# Side-Chain Replacements in a Nanobody Against a DUF7668 Domain

The target was a DUF7668 domain-containing protein from *Acinetobacter*.

Target sequence: MNDNLKSLYDEGPQAIPSIWRNTIFEIVEACKNYDIGSYNQIKGIVSIDTDNFEEIISDINTYGEFLISLPDQTWESSQCIWKGDSCWHVFIDLFTISEGKSDLILFLTVEIDKNNSFSFNVNNFYVP

Starting nanobody binder, numbered sequentially along the chain: QVQLQESGGGLVQAGGSLRLSCVASGRTLSTEKIVWFRQAPGKERKFVAAILEDLTPYAESVKGRFTISRDNAKNTVHLQMNSLKPEDTAVYYCHSRDSDTKEHYWGKGTQVTVSS

Modelled complex:
Amino acid sequence: MNDNLKSLYDEGPQAIPSIWRNTIFEIVEACKNYDIGSYNQIKGIVSIDTDNFEEIISDINTYGEFLISLPDQTWESSQCIWKGDSCWHVFIDLFTISEGKSDLILFLTVEIDKNNSFSFNVNNFYVP
Amino acid sequence: QVQLQESGGGLVQAGGSLRLSCVASGRTLSTEKIVWFRQAPGKERKFVAAILEDLTPYAESVKGRFTISRDNAKNTVHLQMNSLKPEDTAVYYCHSRDSDTKEHYWGKGTQVTVSS
């Protein structure tokens, strides 16, 4: 029941709140499947054009492994950090066919508007 | 010592075709993901196509025109490029990552130039 909404504004890393998890799963599925159409239909997504989506896909493919669907294990280690100005930085541990848990991280930004609606913007895929 | 080498680039008129090859020495490609990237002058390197077993994803800009395939007997991956457009002009690189060592291997690239 309680999804840690109060702790989202605390300093330092927090667990990913349950209310973001389905949206993040859908983001990873669309990127895993190279599917910009599905990506741009995700509720709360900041829309992406073809050129920027191809940059995301290029980052994933530079890592050199194929992603798998996010397993529930990711929620044990993935983190978000309140940055002020209605904004969180979100870091999602990703999983690949050959590795299981990988070094590859999804970095995205979540913002909240005055109506308490969340928007999700993918920044990049990278290895820390 | 692992090396990747691309070949098959060249100058071609729009609407034409080219077939690129990526040959590996020092490792077997049959169990590894092989990725083709391209880089136009002044632009960032962009994904084109990849192959791992029967998985062959493509960038949206090349779907239906390019086909990636593997010849395990020759330890070679091919990129068949049909219906070429001037915007396909780039240096094409093949890439592999060793899943055990995590090392990345890049070829030196092959130039594709598509004239209108």

All structures and binding outcomes described here were predicted by computation, not measured.

## Trial 1: K33L/V35T

K33L/V35T, in CDR1, greatly underperformed the starting design in silico. Binder K33 had hydrogen-bonded to target N61 and the E65 backbone while resting against G64, E65 and F66. Binder V35 had only grazed target N61. The variant had no reliable modelled pose, and the effects of the two replacements could not be separated. The starting design remained the template, the best design so far.

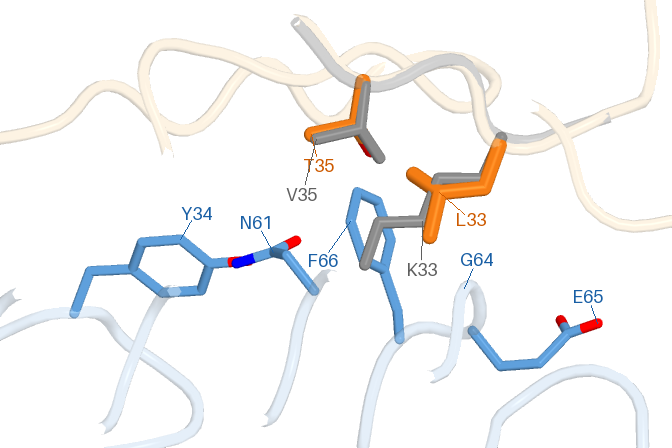
K33L/V35T laid onto the earlier pose, with old side chains gray, new ones orange and target Y34, N61, G64, E65 and F66 blue. Dashes in these pictures mark polar contacts in a single prediction; some don't hold up in repeat predictions, and the text doesn't count them.

## Trial 2: A50G/L52M

The CDR2 pair A50G/L52M was computed to be highly unfavorable and was discarded. Both original side chains had packed against target F66, and the variant could not be placed with confidence. Removing a methyl group and introducing a more flexible side chain may together have loosened the fit around that ring.

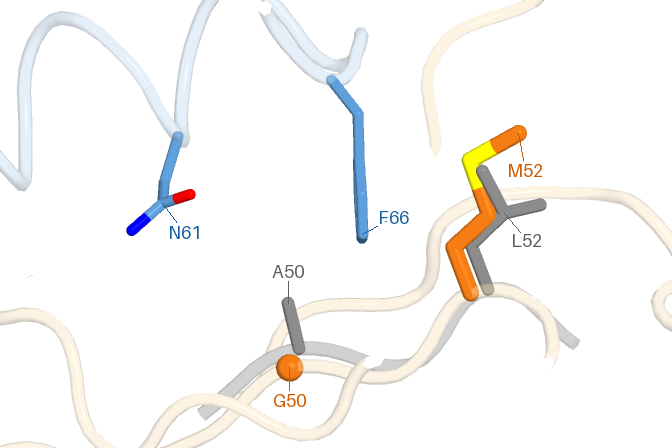
A50G/L52M beside target N61 and F66.

## Trial 3: L52Q/P57G

With L52Q/P57G in CDR2, the nanobody was more likely to bind, by the model, and this variant became the template. Binder Q52 kept the leucine's packing against target F66 and added hydrogen bonds to E65 and the F66 backbone. Binder P57 had lain against target Y34 and F66, which glycine hardly reached, while binder L55 gained contact with target I97. Glutamine's ability to both pack and hydrogen-bond was a plausible benefit, although glycine may also have let the loop adjust.

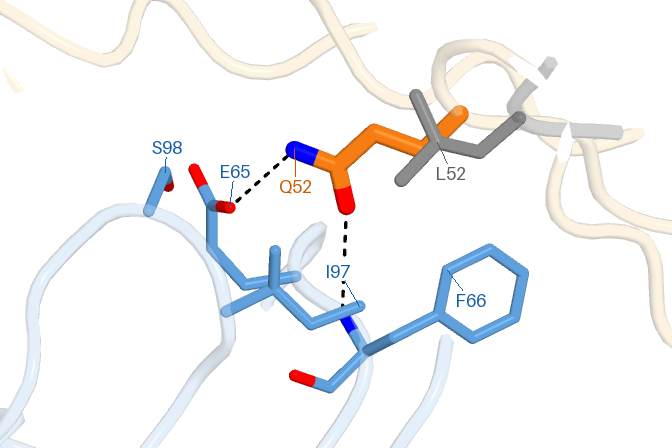
L52Q with target E65, F66, I97 and S98.

## Trial 4: K33R

K33R, in CDR1, made binding far less likely by the model, and the template was kept. Arginine preserved the positive charge, but no dependable pose emerged to replace the lysine's contacts with target N61 and G64 through F66. Charge alone was evidently insufficient, and the broader guanidinium group may have been too large for the site.

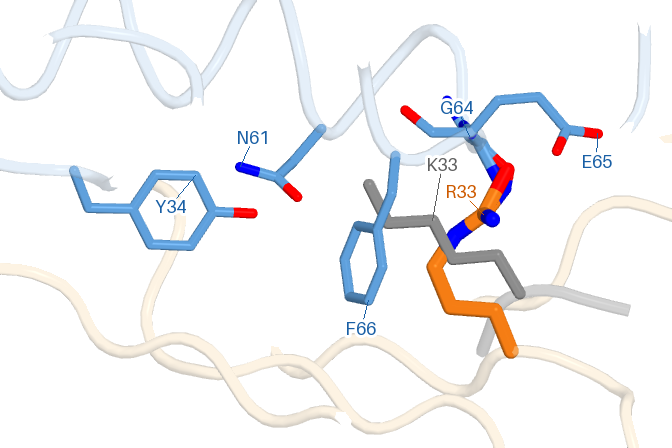
K33R among target Y34, N61, G64, E65 and F66.

## Trial 5: T31D

T31D was computed to be roughly neutral and was not adopted. Neither threonine nor aspartate at this CDR1 position made steady contact with the target, so the added charge presumably had little to act on.

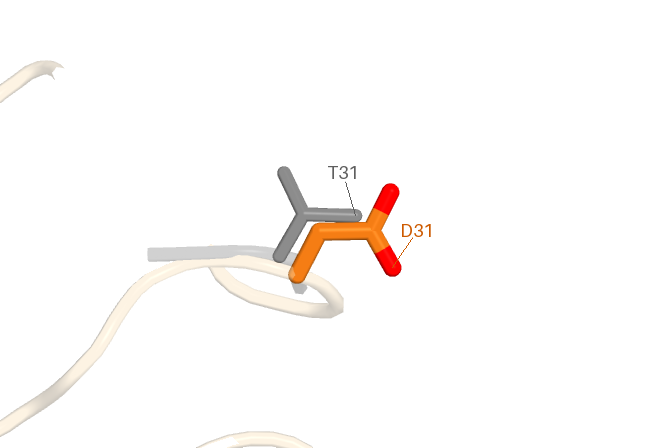
T31D, with no target residue near enough to draw.

## Trial 6: L55Y/H95I

L55Y/H95I underperformed the template by a wide margin in silico and was dropped. Binder L55, in CDR2, had packed against target F66 and I97, and binder H95, in CDR3, against target T62. The replacements thus altered separate parts of the interface, and without a credible pose neither could be singled out.

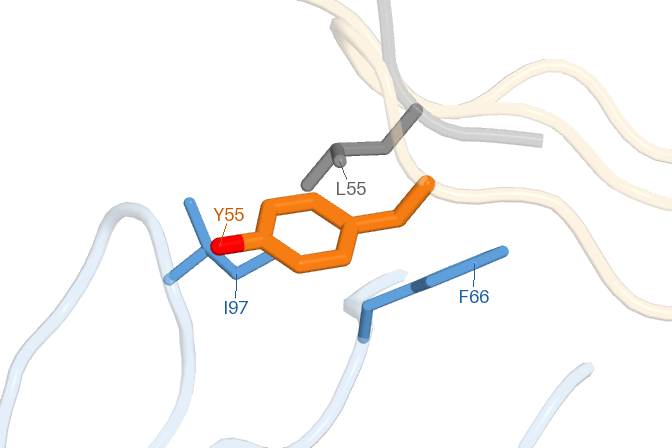
L55Y next to target F66 and I97.

## Trial 7: L55R/E103I

L55R/E103I performed about as well as the template in silico and was not retained. Binder R55 still packed against target F66 and added hydrogen bonds to the backbone of K32 and L67. However, it lost the leucine's contact with target I97 and brought a positive charge near target K32, so gains and costs may have cancelled. Binder position 103, in CDR3, had no lasting target contact before or after.

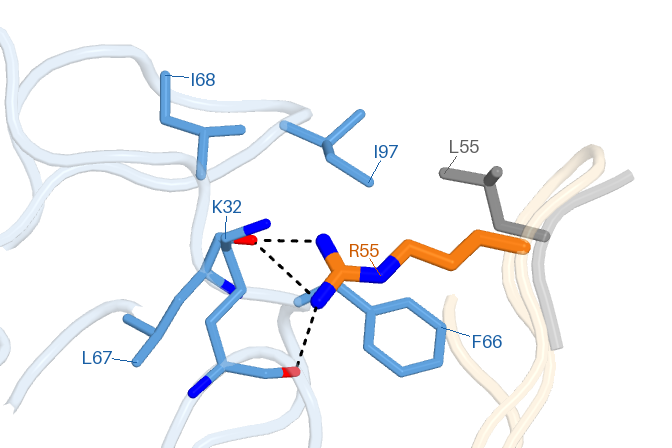
L55R with target K32, F66, L67, I68 and I97.

## Trial 8: Y58F

By the model, Y58F left the likelihood of binding essentially unchanged, and the template stood. Either ring at this CDR2 position merely brushed target Y34, suggesting that the tyrosine hydroxyl contributed little.

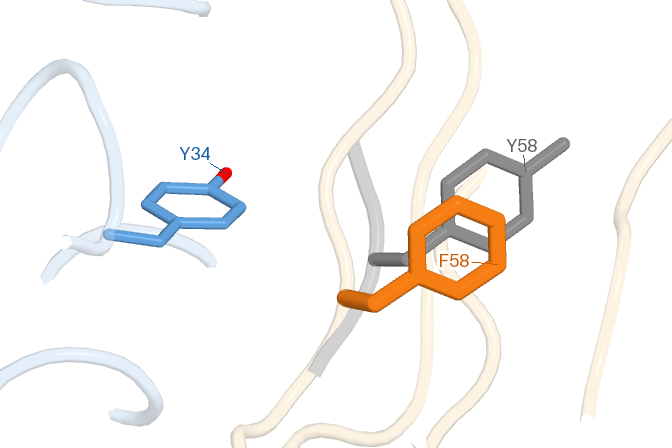
Y58F near target Y34.

## Trial 9: Q52N/R97S

Q52N/R97S was computed to be strongly unfavorable and was set aside. Binder R97, in CDR3, had formed salt bridges with target E65 and E99, hydrogen-bonded to the side chain and backbone of Y63, and packed against Y63 and G64. Serine could hardly span that network, and asparagine shortened the binder's reach from position 52 toward target E65 and F66. Either change could have explained why no convincing pose was found.

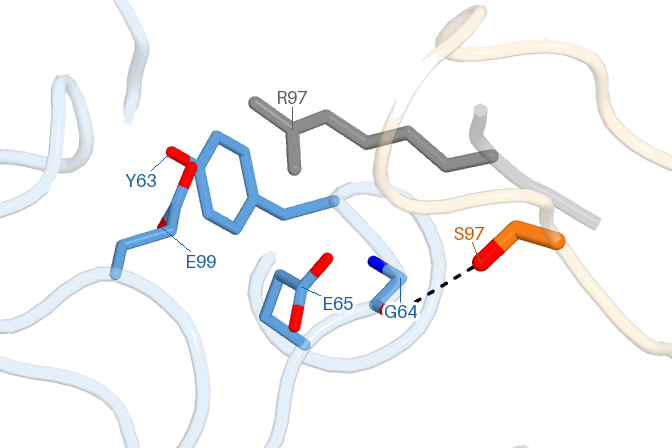
R97S facing target Y63, G64, E65 and E99.

## Trial 10: L29I/E53L/L55R

L29I/E53L/L55R outperformed the template in silico and took its place. Binder R55 again hydrogen-bonded to the backbone of target K32 and L67, this time preserving the packing against both F66 and I97. In the same loop, binder L53 lightly touched target I97, whereas the glutamate had made no steady contact. Binder position 29, in CDR1, stayed out of contact.

Because L55R had brought no gain alongside E103I, the benefit could not be assigned to arginine alone. Removing a negative charge near an acidic target may also have helped.

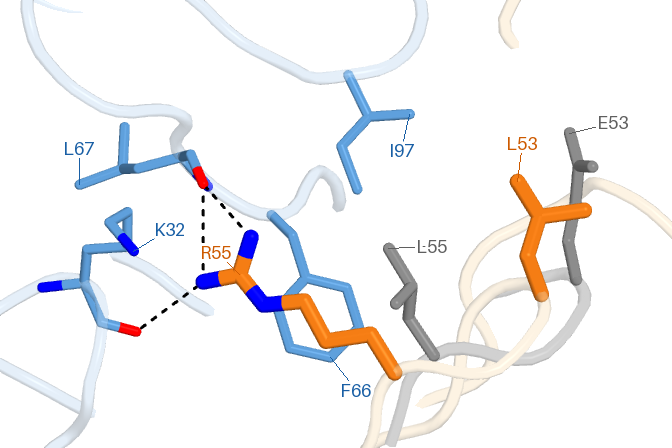
E53L/L55R with target K32, F66, L67 and I97.

## Trial 11: R55Y/G57K

The R55Y/G57K variant was less likely to bind, by the model, and was not carried forward. Binder Y55 still packed against target F66 and I97 but lacked the arginine's backbone hydrogen bonds. Binder K57 lay more fully against target Y34 and F66 than glycine had, and binder H95 gained contact with target T62. Hydrogen bonds from binder Q52 to target S98 and from binder K63 to the target Y34 backbone disappeared. The extra packing apparently did not make up for the lost polar contacts.

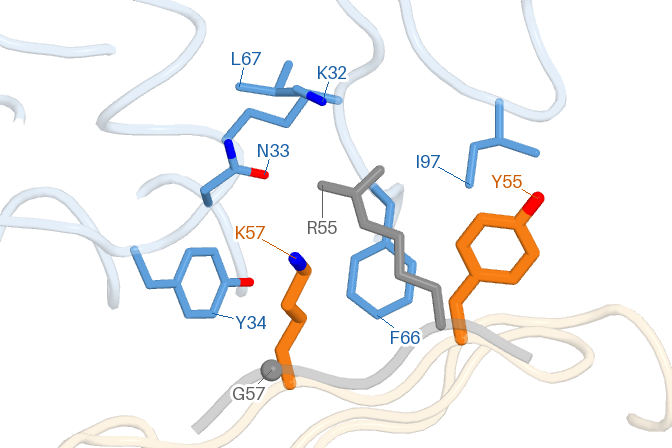
R55Y/G57K with target K32, N33, Y34, F66, L67 and I97.

## Trial 12: R55E/K102S/H104S

R55E/K102S/H104S underperformed in silico, leaving the template in place. Of the arginine's contacts, binder E55 kept only the packing against target F66. In CDR3, binder S102 gave up a salt bridge to target E99 and just grazed D103, while S104 lost the histidine's faint contact with target T62 and Y63.

Binder Q52, K63 and R97 also lost hydrogen bonds, although binder K33 gained one to the target Y63 backbone and H95 packed against target T62. The shift toward negative charge probably suited this acidic target poorly, but no replacement was tested alone.

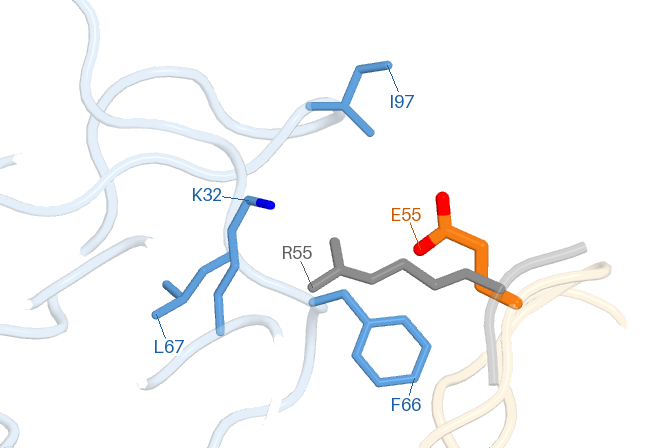
R55E beside target K32, F66, L67 and I97.

## Trial 13: K33A

K33A, in CDR1, was computed to be favorable and gave the next template. Alanine gave up the lysine's hydrogen bonds to target N61 and the E65 backbone, retaining only packing against F66. In the framework, binder E60 gained contact with target T50, and binder F47 lost a backbone hydrogen bond to target S58.

The lysine's hydrogen bonds were therefore dispensable in this template. One reading was that the site was cramped: it tolerated flexible lysine, disfavored bulkier arginine and perhaps branched leucine, and accommodated alanine best.

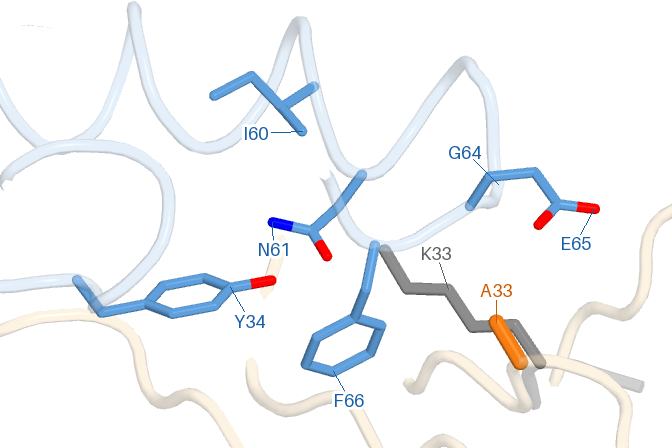
K33A among target Y34, I60, N61, G64, E65 and F66.

## Trial 14: E32V

E32V outperformed the template in silico and was adopted. Neither side chain at this CDR1 position steadily touched the target, and the only new contact was packing of binder R97 against target E65. The contacts did not readily explain the gain, which may have reflected loop shape or the removal of a negative charge.

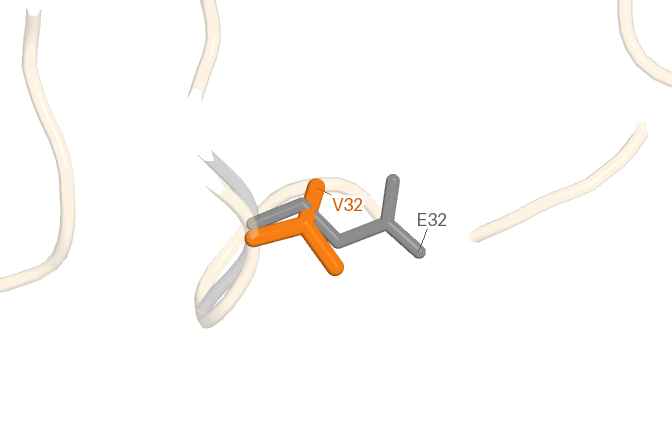
E32V, with no target residue within drawing range.

## Trial 15: Y58E

Y58E, in CDR2, made little computed difference, so the tyrosine stayed. Glutamate, like both aromatic residues before it, only skimmed target Y34. This marginal position appeared indifferent even to a negative charge.

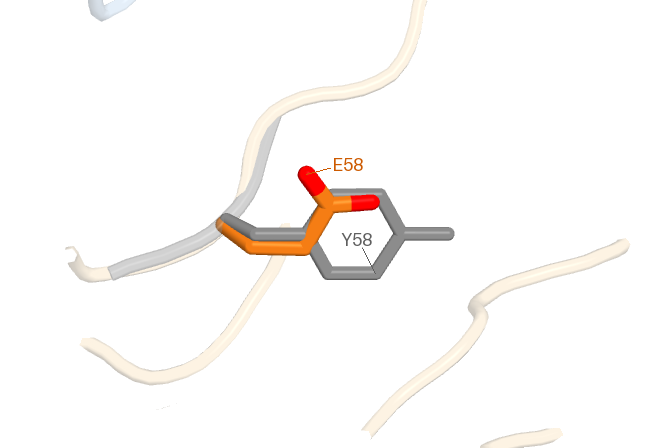
Y58E, with no target residue close enough to show.

## Trial 16: R55S/S99F

R55S/S99F was much less likely to bind, by the model, and was not kept. Binder R55 had hydrogen-bonded to the backbone of target K32 and L67 and packed against K32 and F66, despite the like charge of K32. Binder S99, in CDR3, had sat just within reach of target E65, S98 and E99. The variant yielded no trustworthy pose. Serine may have been too short at position 55, or phenylalanine too bulky at 99.

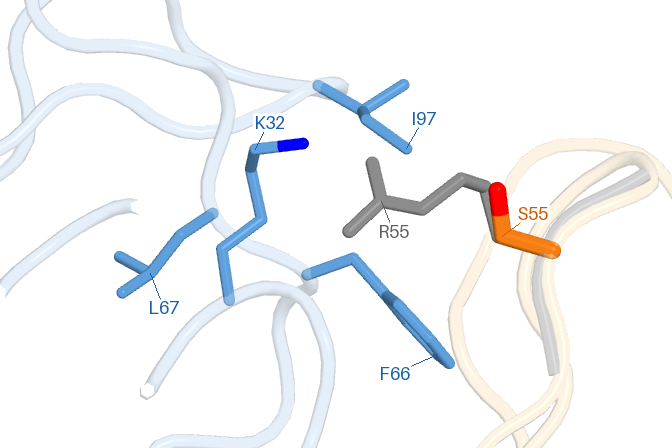
R55S laid onto the earlier pose, with target K32, F66, L67 and I97.

## The resulting design

The best design was the template from trial 14, carrying L29I/E32V/K33A/L52Q/E53L/L55R/P57G. It far outperformed the starting nanobody in silico, and its interface was predicted with confidence.

Final sequence: QVQLQESGGGLVQAGGSLRLSCVASGRTISTVAIVWFRQAPGKERKFVAAIQLDRTGYAESVKGRFTISRDNAKNTVHLQMNSLKPEDTAVYYCHSRDSDTKEHYWGKGTQVTVSS

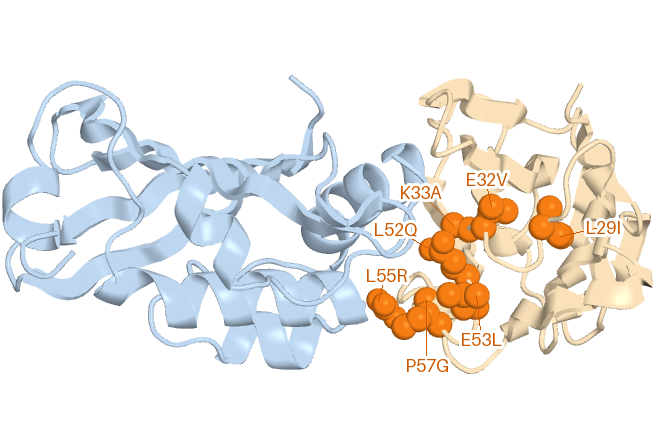
The whole final complex, with the target pale blue, the binder pale orange and side chains that differ from the start as orange spheres.

## What the predictions favored

The modelled interface gathered binder A33, A50, Q52 and R55 around target F66. The predictions favored a small side chain at 33 and, in combination with other replacements, long polar ones at 52 and 55 that could pack while hydrogen-bonding to the target backbone. Glycine at 57 and leucine at 53 accompanied those gains.

Binder R97 supplied a long, positive side chain for target E65, E99 and Y63, with binder H104 also resting against Y63. Binder V35 and the framework aromatics F37 and F47 provided nonpolar cover around target N61, with F47 extending to Y34, I57 and S58. Binder E60 and S61 hydrogen-bonded through their backbones to target E54, and binder K63 to the target Y34 backbone. Apart from V35 and H104, these supporting positions were never varied.

Binder positions 31 and 58 tolerated the replacements tried, whereas valine was preferred to glutamate at 32. The predictions argued against arginine at 33. With less certainty, since the replacements came in groups, they also disfavored leucine at 33, tyrosine, glutamate or serine at 55, and shortening A50, Q52 or R97.